# An antibody Fv against a group-specific protein from Bacilli

An arginine on a loop of the target, a group-specific protein from Bacilli, is the landmark of this site: both chains of the starting antibody Fv gather around it. Every structure and outcome here comes from computation, not measurement.

Target sequence: MESQIIEQIKLKIKAFDDNKIFYDLDNLVTITSFSKGHIMNAFFNDSRFRKIRRKIGRKWIFPVQETNTFLKQWILEQPNE

Starting design: VH: EVQLVQSGAEVKKPGSSVKVSCKASGYTFNFYRMNWVRQAPGQGLEWMGEIDLFDDEIFYAQKFQGRVTITADKSTSTAYMELSSLRSEDTAVYYCARTIDGFSDHFFLAYWGQGTTVTVSS VL: DIQMTQSPSSLSASVGDRVTITCRISENAGNNLAWYQQKPGKAPKLLIYAADNLADGVPSRFSGSGSGTDFTLTISSLQPEDFATYYCQHSNINSDTFGQGTKLEIK

Predicted structure:
């Protein structure tokens, strides 16, 4: 399951839009297949992701390249249980 | 179940202040935004501001900037709105309202308190 | 400043009628539009969020459509309990704005 999630993340990131500069939170839900609650509990507060995430007004945005790099590494670090 | 329970009705004189409380239960208080919306008698809804309890950032409607103060006490899961320099046109029902989603881009208000009537009169 | 205009301001309709209320916004809202129902003496109730998503517990006779600047709330078969005032709400990155309301009266 976790290996399939990693492959889905890689495929979705590549296919999503190579020209996109920022994700919003709905984009993160789409590319990770995680719920917003799962994202919040899993990686949103990771110290590396805190340096990536930005808030413009009330809206969270995420630089695409930094986010993709982080997610590829982060998923490999997760326990299988 | 999500519940938002507000403090009781208030009668105030012009020039004074009012502080309305909103006690939340049934969800993780720190994951959501708390909003304040008022409604004068016979009038529509008017957004006053919000606190994002995830990062404690506060946003005020321009009309109320300088008169409204929004705070929260995370230990009691209670949000507060204080409106100062009250005028007769501040007579309204004041609602607290929580966003539908805990996190980010959805600012729609799914859960509402019962309302607190504030009457400003001489 | 954002201008939001609901149409009509009020209407009367019969049980079973199809009712349509519109909301026009002076800026492109994408899908950042919600609809609320408010009965006298009660807090507003979220009906539709993100233009066309039905909120939990809301009857399926309610639907939303539109994007950008023009949005519609539809009640497909009006029921007696639908007597209320309806508000649209737009949210941007700094603030929320409500429409002026549409009062729906049941004949």
């Amino acid at each position: 399951m976790e290996s399939q999630i990693i492959e889905q993340i890689k495929l979705k990131i590549k296919a999503f839009d190579d020209n996109k500069i920022f994700y919003d939170l709905d984009n993160l839900v789409t590319i990770t297949s995680f719920s917003k609650g799962h994202i919040m509990n899993a990686f949103f507060n990771d110290s590396r992701f805190r340096k990536i995430r930005r808030k413009i007004g009330r809206k969270w945005i995420f630089p695409v390249q930094e986010t993709n790099t982080f997610l590829k590494q982060w998923i490999l670090e997760q326990p299988n249980e | 179940e999500v519940q938002l329970v507000q403090s009781g009705a208030e009668v105030k004189k012009p020039g004074s202040s009012v502080k309305v409380s909103c006690k939340a239960s049934g969800y993780t208080f720190n994951f959501y935004r708390m909003n304040w919306v008022r409604q004068a008698p016979g009038q529509g809804l008017e957004w006053m501001g919000e606190i994002d309890l995830f990062d404690d950032e506060i946003f005020y409607a321009q009309k109320f900037q300088g008169r409204v103060t929004i705070t929260a006490d995370k230990s009691t899961s209670t949000a507060y709105m204080e409106l100062s320099s009250l005028r007769s046109e501040d007579t309204a029902v004041y609602y607290c309202a929580r966003t539908i989603d805990g996190f980010s881009d959805h600012f729609f208000l799914a859960y509402w308190g019962q309302g607190t009537t504030v009457t400003v009169s001489s | 400043d954002i201008q939001m205009t609901q149409s009509p301001s009020s209407l009367s309709a019969s049980v079973g009628d199809r009712v349509t209320i519109t909301c026009r916004i002076s800026e492109n809202a994408g899908n950042n539009l919600a609809w609320y129902q408010q009965k006298p003496g009660k807090a507003p109730k979220l009906l539709i969020y993100a233009a066309d998503n039905l909120a939990d517990g809301v009857p399926s006779r309610f639907s939303g459509s539109g994007s950008g600047t023009d949005f519609t709330l539809t009640i497909s078969s009006l029921q007696p309990e639908d007597f209320a005032t309806y508000y649209c709400q737009h949210s941007n990155i700094n603030s929320d704005t409500f429409g002026q309301g549409t009062k729906l009266e049941i004949k």

Numbering is sequential along each chain, not by an antibody scheme. Binder residues carry VH or VL, and unprefixed residues belong to the target. The arginine is R58. The site also holds three lysines (K36, K55, K59), two aspartates (D24, D26) and a hydrophobic patch of L25, I39, M40, F44 and W60. Each variant is made from the best design so far, called the reference, and compared with it.

## CDR-L3 and the R58 loop

VL S95L replaces a serine that makes a backbone hydrogen bond with R58. Relative to the reference, it is predicted to bind about the same. Leucine keeps the bond, which evidently does not need the serine hydroxyl. The starting design remains the reference.

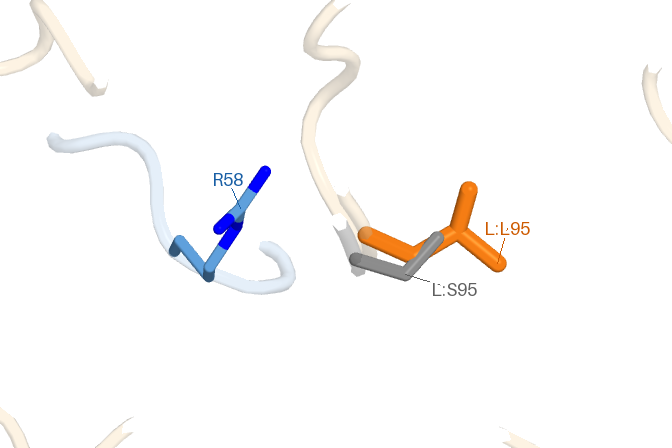
VL S95L beside R58, with the old side chain gray, the new one orange and target residues blue. Each close-up shows one of several predicted models, with close polar atoms joined by dashes; the text goes by what most predictions agree on, which may be fewer bonds.

VL I93E replaces an isoleucine that rests against I56 and K59 and pairs its backbone with that of R58. Introduced into the binder, it gives a predicted affinity that is roughly conserved. Glutamate loses the packing but preserves the hydrogen bond, suggesting that the main chain matters more here. The reference is unchanged.

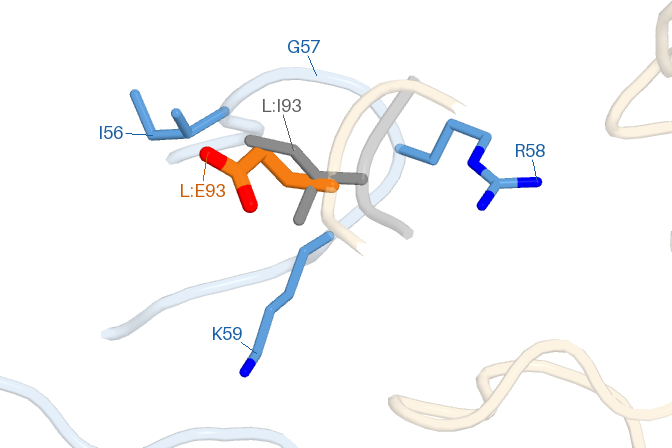
VL I93E with I56, G57, R58 and K59.

## K36 and the hydrophobic patch

VH D101E lengthens a CDR-H3 acid that forms a salt bridge with K36, on a target helix. This variant is predicted to leave the binder better able to bind the target. The bridge persists, while VH D105 gains a hydrogen bond to the W60 backbone and no longer lies near the like-charged D26. The extra methylene may let the loop reach K36 from a more comfortable position. This becomes the reference.

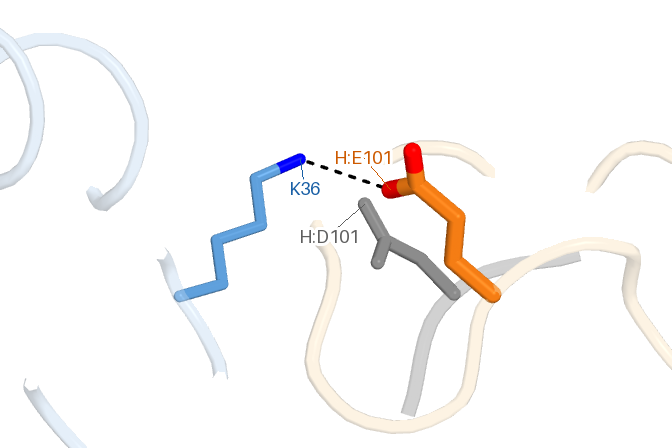
VH D101E with K36.

VH F31Y + VH F103I changes two phenylalanines. In the current reference, VH F31 in CDR-H1 has no lasting contact, while VH F103 in CDR-H3 lies against L25, K36, I39, M40 and F44. Benchmarked against the reference, the variant ranks higher for predicted binding. The tyrosine meets M40, the isoleucine retains L25, M40 and F44, and VH F54 extends its contacts to N45 and R53. A compact side chain may settle into the patch more easily, but neither replacement can be credited alone. Both are carried forward.

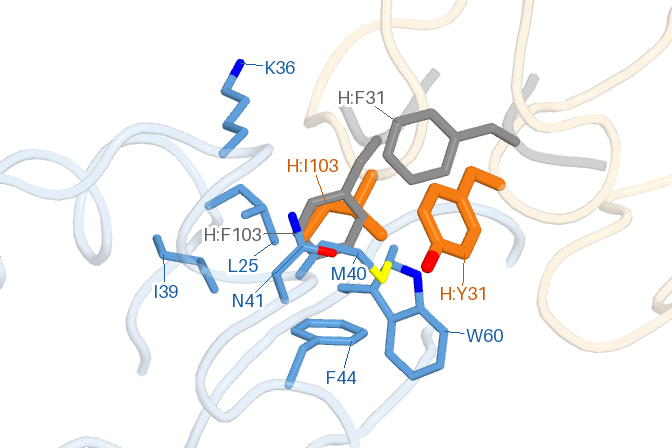
VH F31Y + VH F103I with L25, K36, I39, M40, N41, F44 and W60.

## Around R58 and K59

VH F107T removes a CDR-H3 ring that lies against R58. Predicted affinity after this replacement is reduced. Threonine hydrogen bonds to the arginine, but VH R33 loses its bond to the R58 backbone and now sits near that residue's positive charge. An aromatic face suits arginine's flat, charged end, and a small polar group is apparently a poor substitute. Phenylalanine stays.

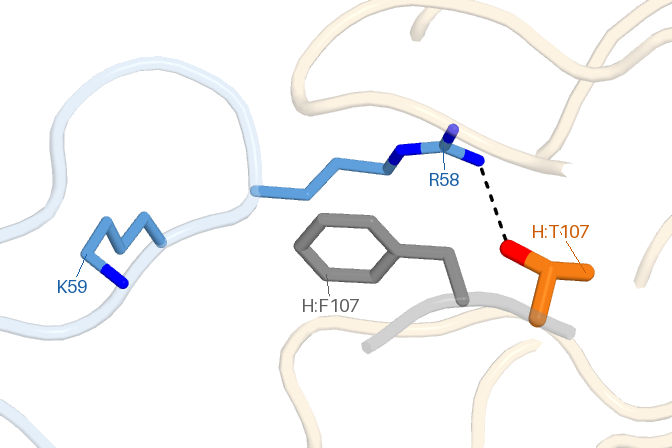
VH F107T with R58 and K59.

VH I103M + VH D105Y alters two CDR-H3 residues. The isoleucine touches L25, M40 and F44; the aspartate bridges to K59 and hydrogen bonds to the L25 and D26 backbone, despite the acidic side chains of D24 and D26 nearby. Relative to the reference, the pair is expected to bind worse. Methionine leaves the patch, making only a backbone hydrogen bond with D26, and tyrosine merely leans on K59. Either the lost packing or the lost polar bonds could be responsible. Neither replacement is kept.

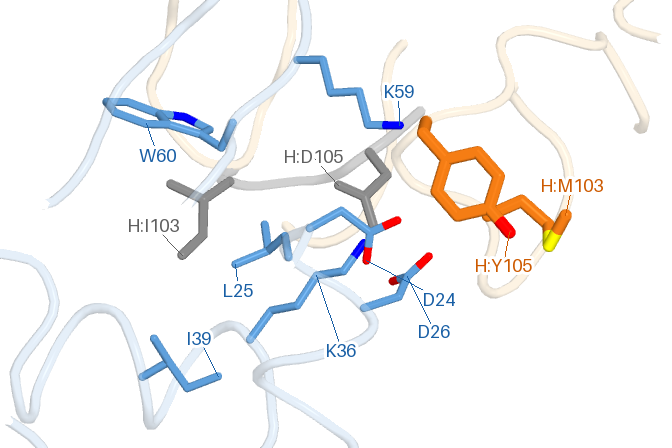
VH I103M + VH D105Y with D24, L25, D26, K36, I39, K59 and W60.

VH F59R replaces a CDR-H2 ring that covers G57 and R58. In the binder, it gives a modelled affinity that is compromised. Arginine touches the same residues, but brings positive charge up to R58 and gives up the aromatic surface, which likely explains the cost. The reference stands.

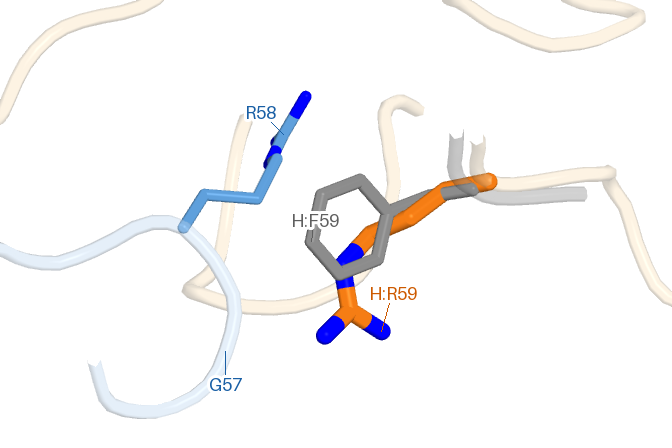
VH F59R with G57 and R58.

VH Y31L + VL S95D changes the tyrosine on M40 and the serine with a backbone bond to R58. The variant is predicted to leave the binder about as able to bind the target. Leucine makes no consistent contact, and aspartate keeps the backbone bond without adding a salt bridge. Both positions seem tolerant, though opposing effects could cancel. The pair is set aside.

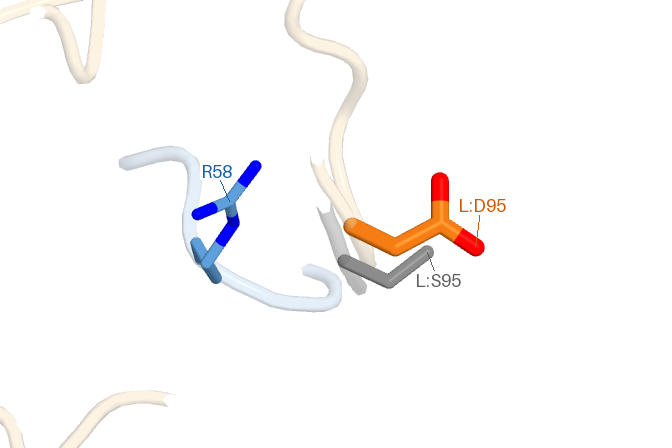
VL S95D with R58.

## CDR-H2 beside W60 and K55

VH F54I replaces a ring that spans M40, F44, N45, R53 and W60. Against the reference, it ranks higher for computed binding. Isoleucine holds M40, F44 and W60 while letting go of the polar N45 and R53. VH D55 now touches W60, and VH I103 reaches K36. The smaller side chain may let its neighbors sit closer. This variant becomes the reference.

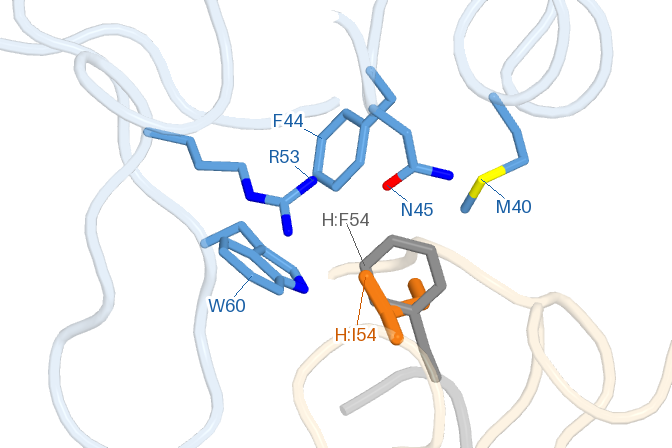
VH F54I with M40, F44, N45, R53 and W60.

VH D55I replaces an acid that bridges to K55, on a target strand, and touches W60. Predicted affinity is sharply reduced. Isoleucine contacts both residues but cannot pair with the lysine's charge, and VH I54 loses F44 and W60. The aspartate probably both supplies attraction and helps seat the loop. It is retained.

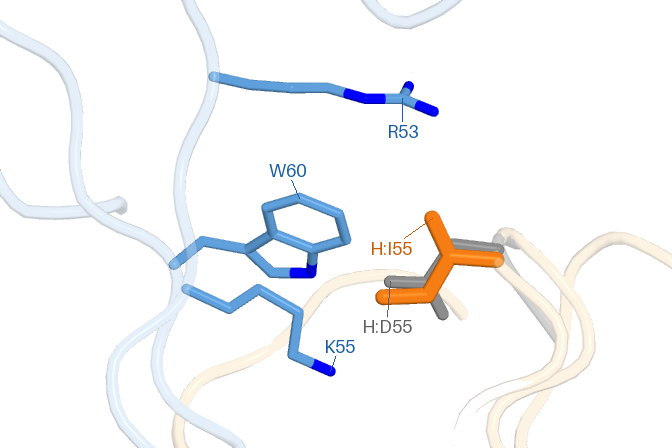
VH D55I with R53, K55 and W60.

## The margins of the patch

VL I93V shortens the isoleucine that touches I56 and K59 and bonds to the R58 backbone. Relative to the reference, it is expected to bind about equally well. Valine loses I56 but keeps K59 and the backbone bond, again suggesting that side-chain packing here adds little. It is not adopted.

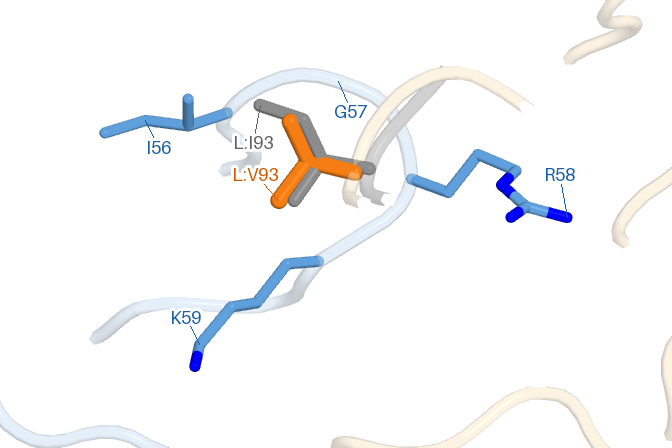
VL I93V with I56, G57, R58 and K59.

VH I103Y replaces the isoleucine nestled among L25, K36, I39, M40 and F44. Once introduced, it gives a weaker predicted affinity. Tyrosine leaves the patch and only grazes D26, and the salt bridge from VH E101 to K36 disappears. Since phenylalanine could occupy this spot in earlier designs, the hydroxyl's added length and polarity may be the trouble, rather than the ring alone. Isoleucine stays.

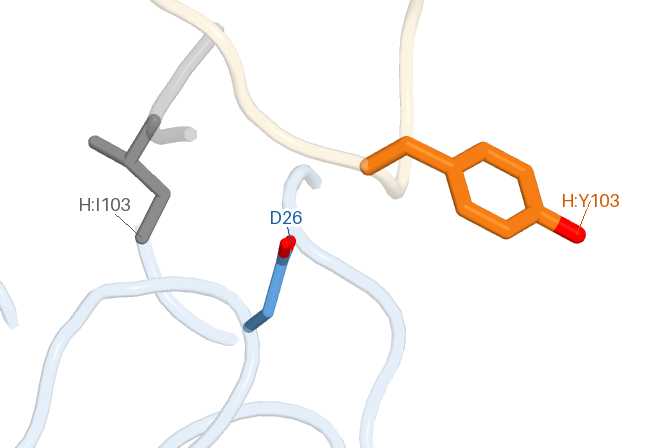
VH I103Y with D26, the old binder laid onto the new pose.

## The lysines K55 and K36

VH D52T removes another CDR-H2 acid paired with K55. The variant is predicted to leave the binder less able to bind the target. Threonine hardly reaches the lysine, and VH I54 loses W60. As at VH 55, the remaining acids apparently cannot make up for the missing one. The reference is kept.

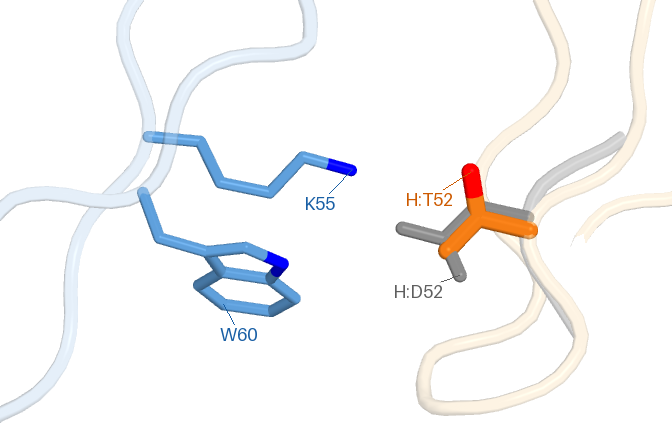
VH D52T with K55 and W60.

VH E101R reverses the charge of the glutamate that bridges to K36. Compared with the reference, it ranks lower for predicted binding. Arginine finds no stable partner and no other contact changes, so the lost bridge is the simplest explanation. Glutamate is retained.

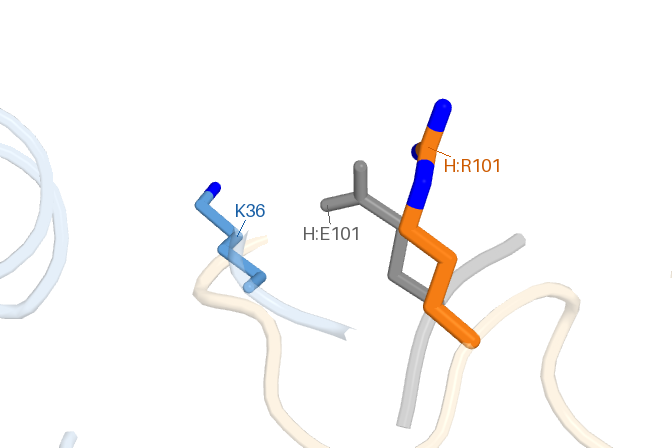
VH E101R with K36.

## The rim near M40 and D26

VH Y31D replaces the tyrosine resting on M40. Predicted affinity is essentially unchanged. Aspartate also touches M40, and VH S104 gains a hydrogen bond to K36. That such different side chains serve equally suggests a permissive edge position. The reference remains as it is.

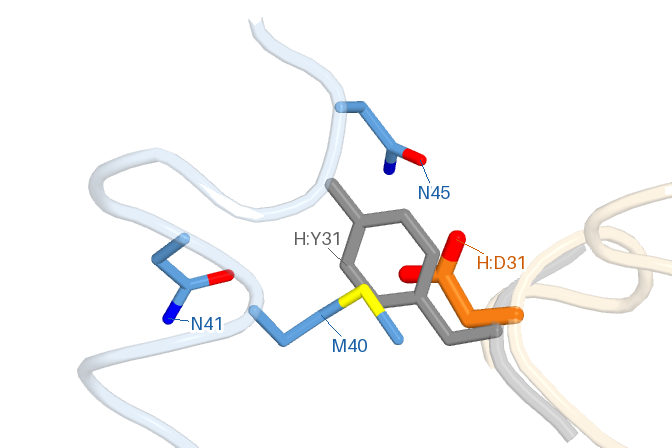
VH Y31D with M40, N41 and N45.

VH H106K + VL I93E changes a CDR-H3 histidine with no regular target contact and the isoleucine beside I56, R58 and K59. Relative to the reference, the pair is predicted to bind much the same. Lysine forms a salt bridge with D26, and glutamate keeps the R58 backbone bond and touches K59. However, VH D105 loses its bridge to K59 and VL N92 its bond to R58, so gains and losses may offset each other. The pair is not carried forward.

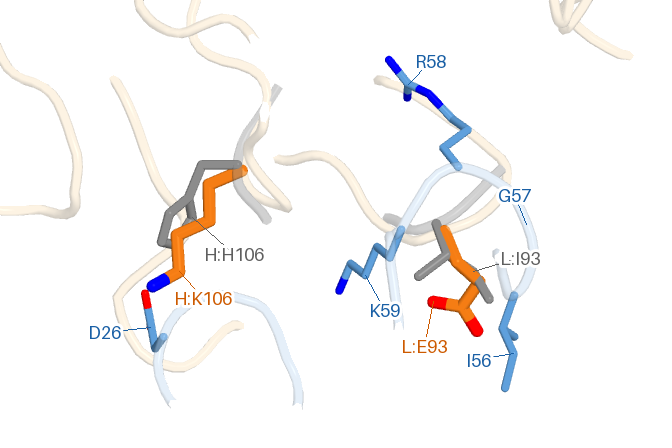
VH H106K + VL I93E with D26, I56, G57, R58 and K59.

## The interface as a whole

The best design carries VH F31Y + VH F54I + VH D101E + VH F103I. It is predicted to bind far better than the start, with moderate confidence in the modelled interface.

Final design: VH: EVQLVQSGAEVKKPGSSVKVSCKASGYTFNYYRMNWVRQAPGQGLEWMGEIDLIDDEIFYAQKFQGRVTITADKSTSTAYMELSSLRSEDTAVYYCARTIEGISDHFFLAYWGQGTTVTVSS VL: DIQMTQSPSSLSASVGDRVTITCRISENAGNNLAWYQQKPGKAPKLLIYAADNLADGVPSRFSGSGSGTDFTLTISSLQPEDFATYYCQHSNINSDTFGQGTKLEIK

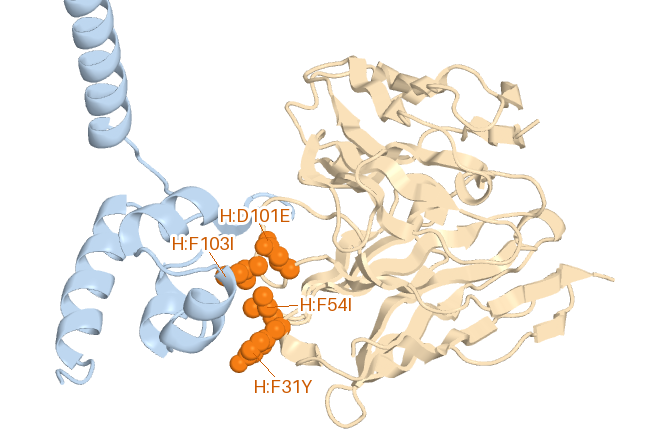
The whole final complex, with the target pale blue, the binder pale orange and side chains that differ from the start as orange spheres.

The predictions favor acids facing the target's lysines: aspartates at VH 52 and VH 55 for K55, and glutamate at VH 101 for K36. Around R58 they favor phenylalanines at VH 59 and VH 107. VH E50 and VL D96 also bridge to R58, and VH E57 to K55, though none is varied here. On the hydrophobic patch they favor compact, branched side chains: isoleucine at VH 54 and, with less direct evidence, at VH 103.

VH 31, VL 93 and VL 95 appear flexible in side-chain choice, with the two VL positions holding R58 through backbone bonds. The predictions argue against neutralizing the acids at K55, placing positive charge opposite K36 or R58, trading the VH 107 ring for a small polar group, or putting tyrosine into the patch at VH 103.